Q: What is the target?

A: It is D,D-heptose 1,7-bisphosphate phosphatase from the Bacteroidota/Chlorobiota group, and the binder is a nanobody. All structures and binding outcomes here are computational estimates, and none has been measured.

Q: The target sequence is: MPDNKAIFFDRDGIINYRIVGGYVESKHQFKFIPDFFDLFYLIKKIGYLAIIISNQQGVGKGILSLEDLEQIHSYMQKRLIDIFGFGFDDIYYCTDLTGSGSFRRKPNHGMLLEAIEKWNIDPKSSYMIGDSLTDVIAGKKAGTKTILINHYLTEKPVEADYLFKNLYQVADFLI

The starting nanobody is: EVQLVESGGGLVQAGGSLRLSCVASGINSDLDAVAWYRQPPGNERDWVATILRRGTFYADSVKGRFTVSRDNAKNTLYLQMNSLEPEDTATYYCWDALRDIWGQGTLVTVSS

Backbone model:
């Protein structure tokens, strides 16, 4: 009966700044978005698991190696542990290319289902946070509540449950 | 470009207080995530406290005795240390977590 609750995060554009027209290929290009820190601390304090759900087709394209991606994630986790004493509970990524028919690649929800099963998560008590409709659609298919982050939109897309400009507003909402 | 400078360390008797400062220079933005660390003589650096834009949290060993605060107008962070114990003797560092930049450190010696 006891189910965990989770916040599922897209990585690029939510945790770290996107590289315009490219990919984060090394730890030196991985730069945290400041409002992520406040949200991350809050959600762990109030009992959420924190889990990454990320499309990483740069690996599938050969732009960075799987080892490079894992070093980026190790760097990210080390920095979070240094700041907070804890990091993300789990990290899921998919290296499949756009158009490959992948069930794991967002907007499909295979990675979310893997996490839900592994961690005994109640999707109805959980959120998927992303900066694209791809994230929102994946979360909706997995049965989570969905949060779209977009600085410019003034009207919520029908696919999203909530629309916020930044993660500070998400933190205010979850209080 | 960005530089952090700690100050306010010194010698103090057990039970006493000190206030450390961490002044950031070379930036045009807020210090959104900063931590205080300390390195006791002959030991590794230990985490002390973190200050975020909206909250603070502390290592168990300093809770109730240490307080972090911020003055954004001065780009300065403070660590108020009360009820000091000899075990608090260390070099204290501030760390900008976003930029991964450390200060030079300031020595605190707590005598019994």

Where does it sit, numbering each chain sequentially?

A: On a mostly helical site. The target offers a hydrophobic patch of Pro34, Phe37, Tyr41, Ile83 and Phe84, with Phe32 and Tyr168 nearby and charges from Asp38, Arg79, Asp82 and Asp172. All three CDRs reach it. Each variant is built on, and compared with, the best design so far, the incumbent.

Q: Does G55S enhance binding?

A: Yes, it is predicted to, and it becomes the incumbent. Gly55 in CDR2 makes no lasting contact. Serine hydrogen-bonds to the target's Asp38 through both backbone and side chain and rests against Tyr41, so a small hydroxyl group seems to satisfy the nearby carboxylate well.

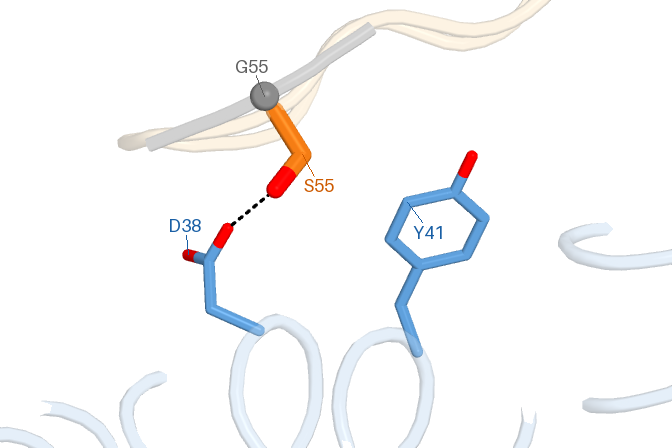
G55S beside Asp38 and Tyr41, with the old side chain gray, the new one orange and target residues blue. Dashes in these pictures mark polar contacts in a single prediction; only those that persist from model to model count as bonds in the text.

Q: How does F57V fare against the incumbent?

A: It fares worse in the prediction. The CDR2 ring of Phe57 spans the target's Tyr41, Ile83 and Phe84. Valine keeps only Tyr41, probably because it is too short to cover the patch.

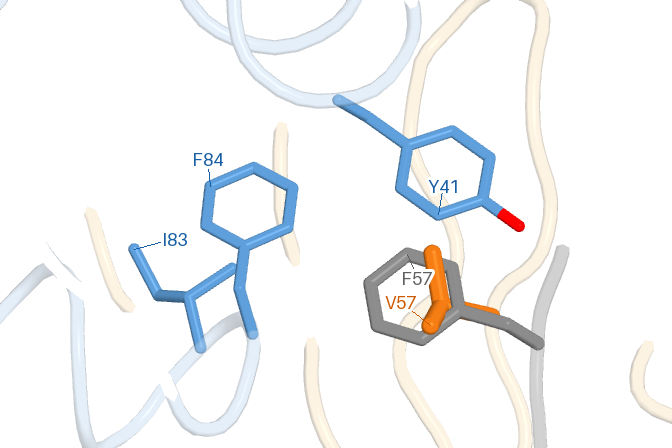
F57V with the target's Tyr41, Ile83 and Phe84.

Q: Does A97D+L98K improve complementarity?

A: No, modelled binding worsens sharply, and no reliable complex emerges. In CDR3, Ala97 touches the target's Ile83 and hydrogen-bonds through its backbone to Arg79, while Leu98 lies against Phe32, Pro34 and Phe37. Putting charges on these nonpolar surfaces is likely costly, though the blame cannot be divided.

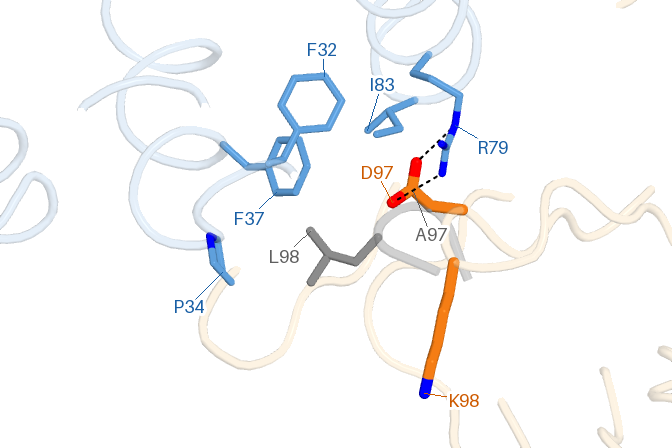
A97D+L98K near the target's Phe32, Pro34, Phe37, Arg79 and Ile83.

Q: Would F57N count as affinity-maturing?

A: No, predicted affinity erodes severely, with no dependable placement of the nanobody. Asparagine gives up the ring and offers a polar amide to the target's Tyr41, Ile83 and Phe84, which may explain why it does worse than valine.

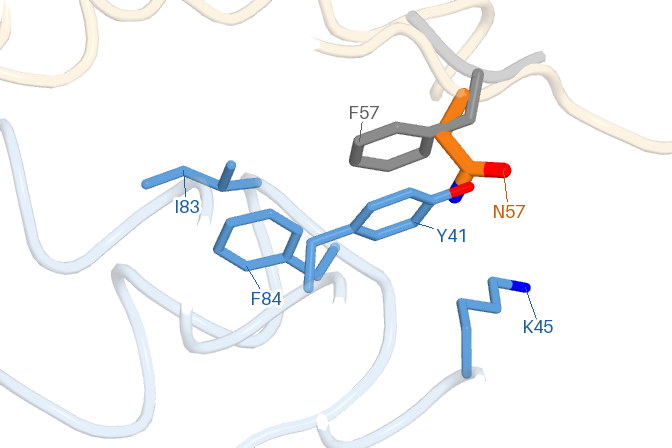
F57N near the target's Tyr41, Ile83 and Phe84.

Q: Does S29A+D32Q strengthen binding?

A: Yes, the computed binding is stronger, and both CDR1 mutations carry forward. Position 29 has no steady contact before or after, and Gln32 touches the target's Pro34 just as Asp32 does. The contacts therefore don't explain the gain, and neither mutation can be credited alone.

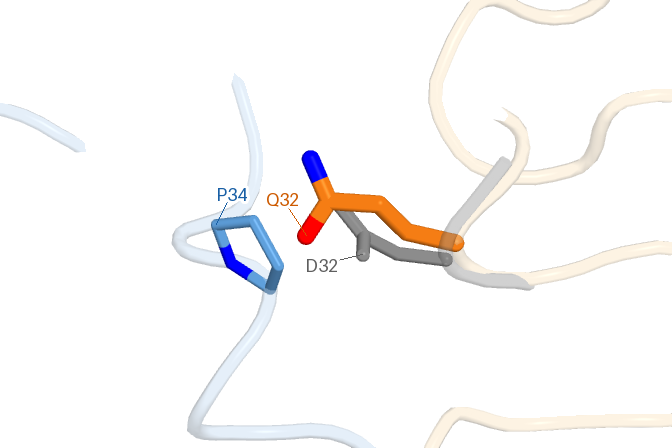
D32Q beside the target's Pro34.

Q: How does W95Y+D100W compare with the incumbent?

A: It is predicted to fare far worse, and its binding mode is uncertain. In the incumbent's CDR3, Trp95 covers the target's Arg79, Asp82 and Ile83, and Asp100 sits against Arg79. The pair shrinks one ring and replaces an acid beside the arginine with a bulky aromatic. Either could disrupt the fit.

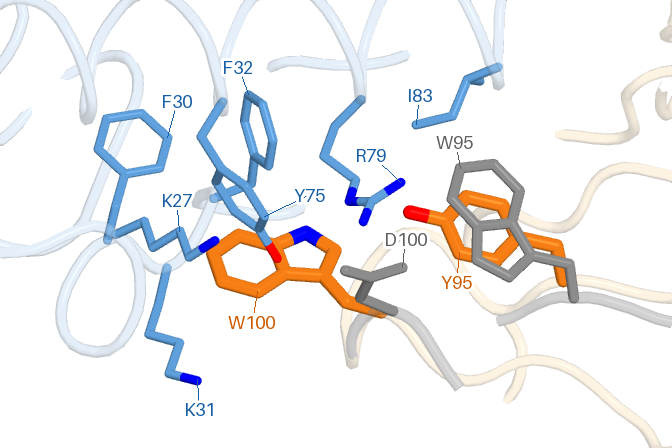
W95Y+D100W with target residues including Arg79 and Ile83.

Q: Does W95F+R99N improve the fit?

A: No, modelled binding worsens. Phe95 keeps the target's Arg79 but loses the contacts tryptophan makes with Asp82 and Ile83. Arg99 only grazes Arg79, and Asn99 makes no stable contact. The smaller ring is the likelier cause, but it is not tested alone.

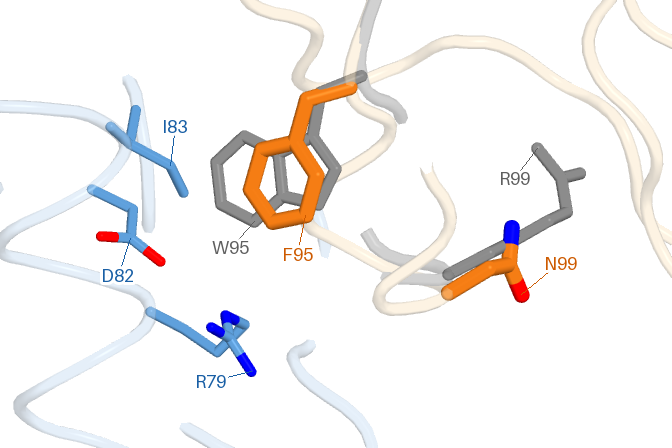
W95F+R99N with the target's Arg79, Asp82 and Ile83.

Q: Is A33V an affinity-maturing change?

A: Yes, predicted affinity rises, and this is the new incumbent. Ala33 in CDR1 touches the target's Phe37, while valine reaches Ile83 as well. Its extra methyl groups probably fill space on the hydrophobic patch, outweighing the loss of contact between the binder's Leu98 and the target's Phe32.

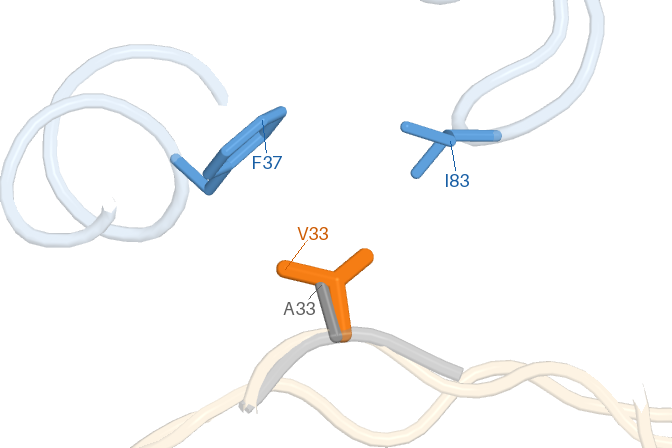
A33V with the target's Phe37 and Ile83.

Q: Does D100W alone enhance binding?

A: No, it greatly reduces predicted binding. The incumbent's Asp100 forms a salt bridge with the target's Arg79. Tryptophan still touches that arginine but cannot pair with its charge. The binder's Trp95 also loses Arg79, and its Thr50 loses a hydrogen bond to the Ile83 backbone, suggesting that the disturbance spreads. This mutation may be enough to explain the W95Y+D100W result.

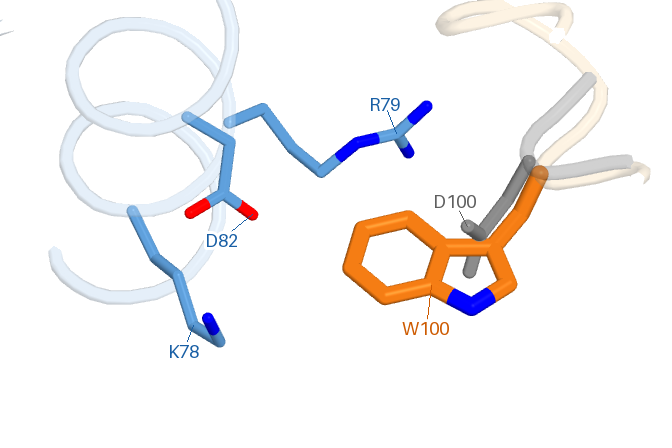
D100W near the target's Lys78, Arg79 and Asp82.

Q: How does V33E fare?

A: Far worse, according to the prediction, which finds no convincing pose. Val33 nestles against the target's Phe37 and Ile83. A glutamate there would presumably have to shed water without gaining a compensating positive charge.

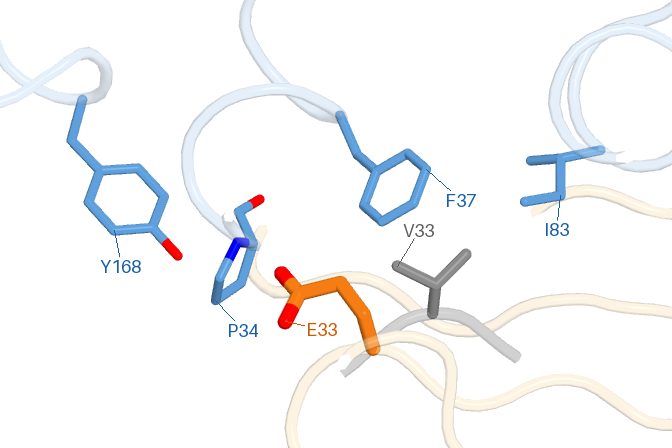
V33E with target residues including Phe37 and Ile83.

Q: Does L52P+F57W improve complementarity?

A: No, computed binding is much poorer, and the complex cannot be placed with confidence. Leu52 in CDR2 contacts the target's Phe37, Asp38 and Phe84, while Phe57 now meets Tyr41 and Phe84. Proline could distort the loop and tryptophan could crowd the patch, but their effects are not separated.

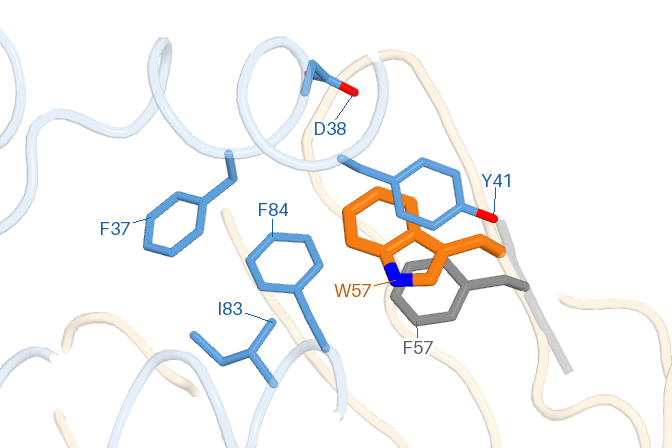
F57W near the target's Tyr41, Ile83 and Phe84.

Q: Would Q32L mature affinity?

A: No, it erodes predicted affinity. Gln32 rests against the target's Pro34, whereas leucine has no steady contact. A more hydrophobic side chain does not necessarily sit better against a proline.

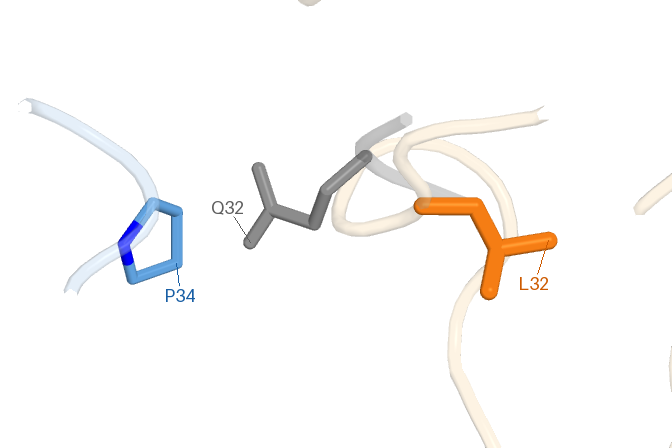
Q32L beside the target's Pro34.

Q: Does R54G strengthen binding?

A: No, modelled binding is far weaker. Arg54 in CDR2 lies along the target's Asp38 and Tyr168 and forms a salt bridge with Asp172. Glycine keeps only the backbone hydrogen bond to Asp38. The binder's Ser55 also loses its bonds to Asp38, although Leu52 gains contact with Tyr41. The arginine appears both to match this acidic region and to steady the loop.

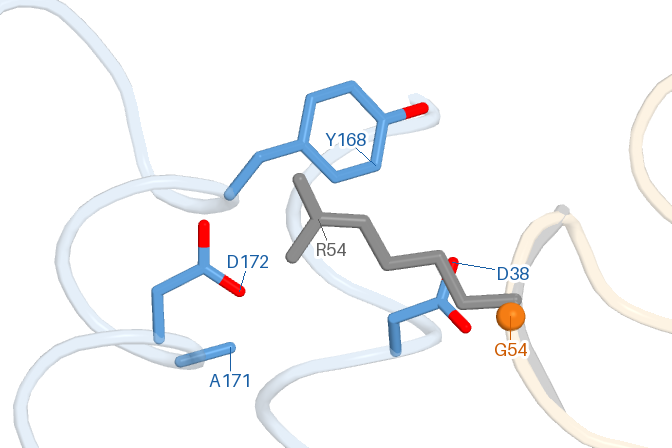
R54G with the target's Asp38, Tyr168, Ala171 and Asp172.

Q: How does Q32M compare with the incumbent?

A: It is expected to fare worse. Methionine is close to glutamine in length, yet like leucine it loses the target's Pro34. Since aspartate and glutamine both keep that contact, polarity may matter more than length here.

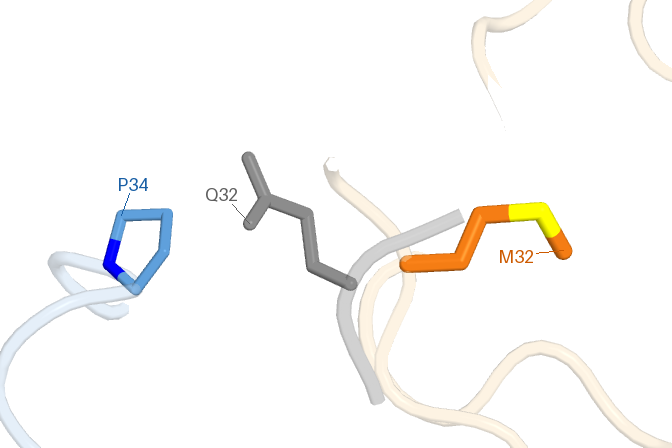
Q32M beside the target's Pro34.

Q: Does F57A improve the fit?

A: No, predicted binding worsens. Alanine keeps the target's Tyr41 but loses Phe84, much as valine does. Both small nonpolar residues give a milder setback than asparagine, which suggests that the position tolerates lost bulk better than added polarity.

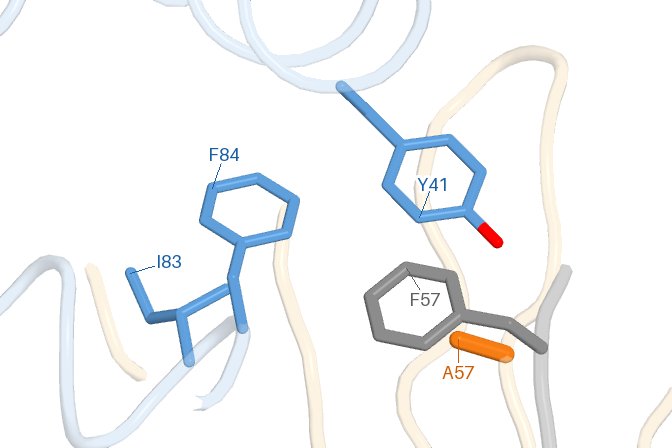
F57A with the target's Tyr41, Ile83 and Phe84.

Q: Is L52K+L98I affinity-maturing?

A: No, computed affinity falls steeply, and no trustworthy arrangement is found. Lysine brings a charge to where Leu52 meets the target's Phe37 and Phe84, albeit with Asp38 nearby. Isoleucine changes the branching where Leu98 meets Phe37. Burying the charge seems the greater risk, but neither mutation is isolated.

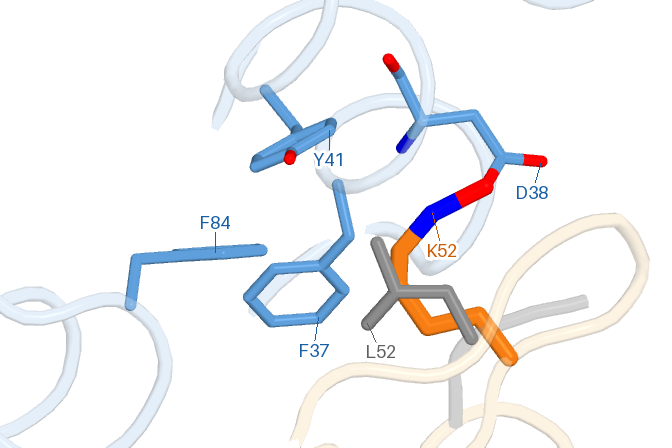
L52K near the target's Phe37, Asp38, Tyr41 and Phe84.

Q: Which design is best overall?

A: The one carrying S29A+D32Q+A33V+G55S. It is predicted to bind far better than the starting nanobody, with a confidently modelled interface.

Its sequence is: EVQLVESGGGLVQAGGSLRLSCVASGINADLQVVAWYRQPPGNERDWVATILRRSTFYADSVKGRFTVSRDNAKNTLYLQMNSLEPEDTATYYCWDALRDIWGQGTLVTVSS

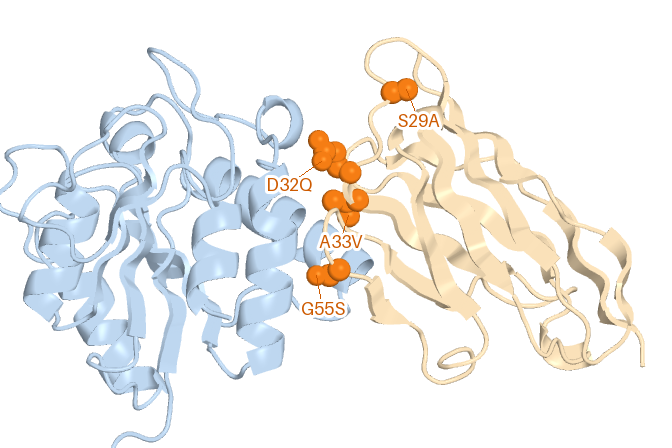
The final complex, with the target pale blue, the binder pale orange and side chains that differ from the start as orange spheres.

Q: What does this target want from a binder?

A: The predictions favor nonpolar cover for the target's Phe37, Tyr41, Ile83 and Phe84. The binder supplies it with valine at 33 and phenylalanine at 57, supported by Leu52, Trp95, Ala97 and Leu98, although those supporting residues are only changed in paired mutations.

Around that core, the predictions favor matched polar partners: the binder's Arg54 for the target's Asp172, Ser55 for Asp38 and Asp100 for Arg79. At binder position 32, next to the target's Pro34, glutamine is preferred to leucine or methionine. The binder's Tyr37 and Thr50 add hydrogen bonds to the backbone of the target's Asp82 and Ile83, but are never varied.

They argue against charged or polar side chains facing the hydrophobic patch, against shrinking the ring at 57, and against giving up either salt bridge.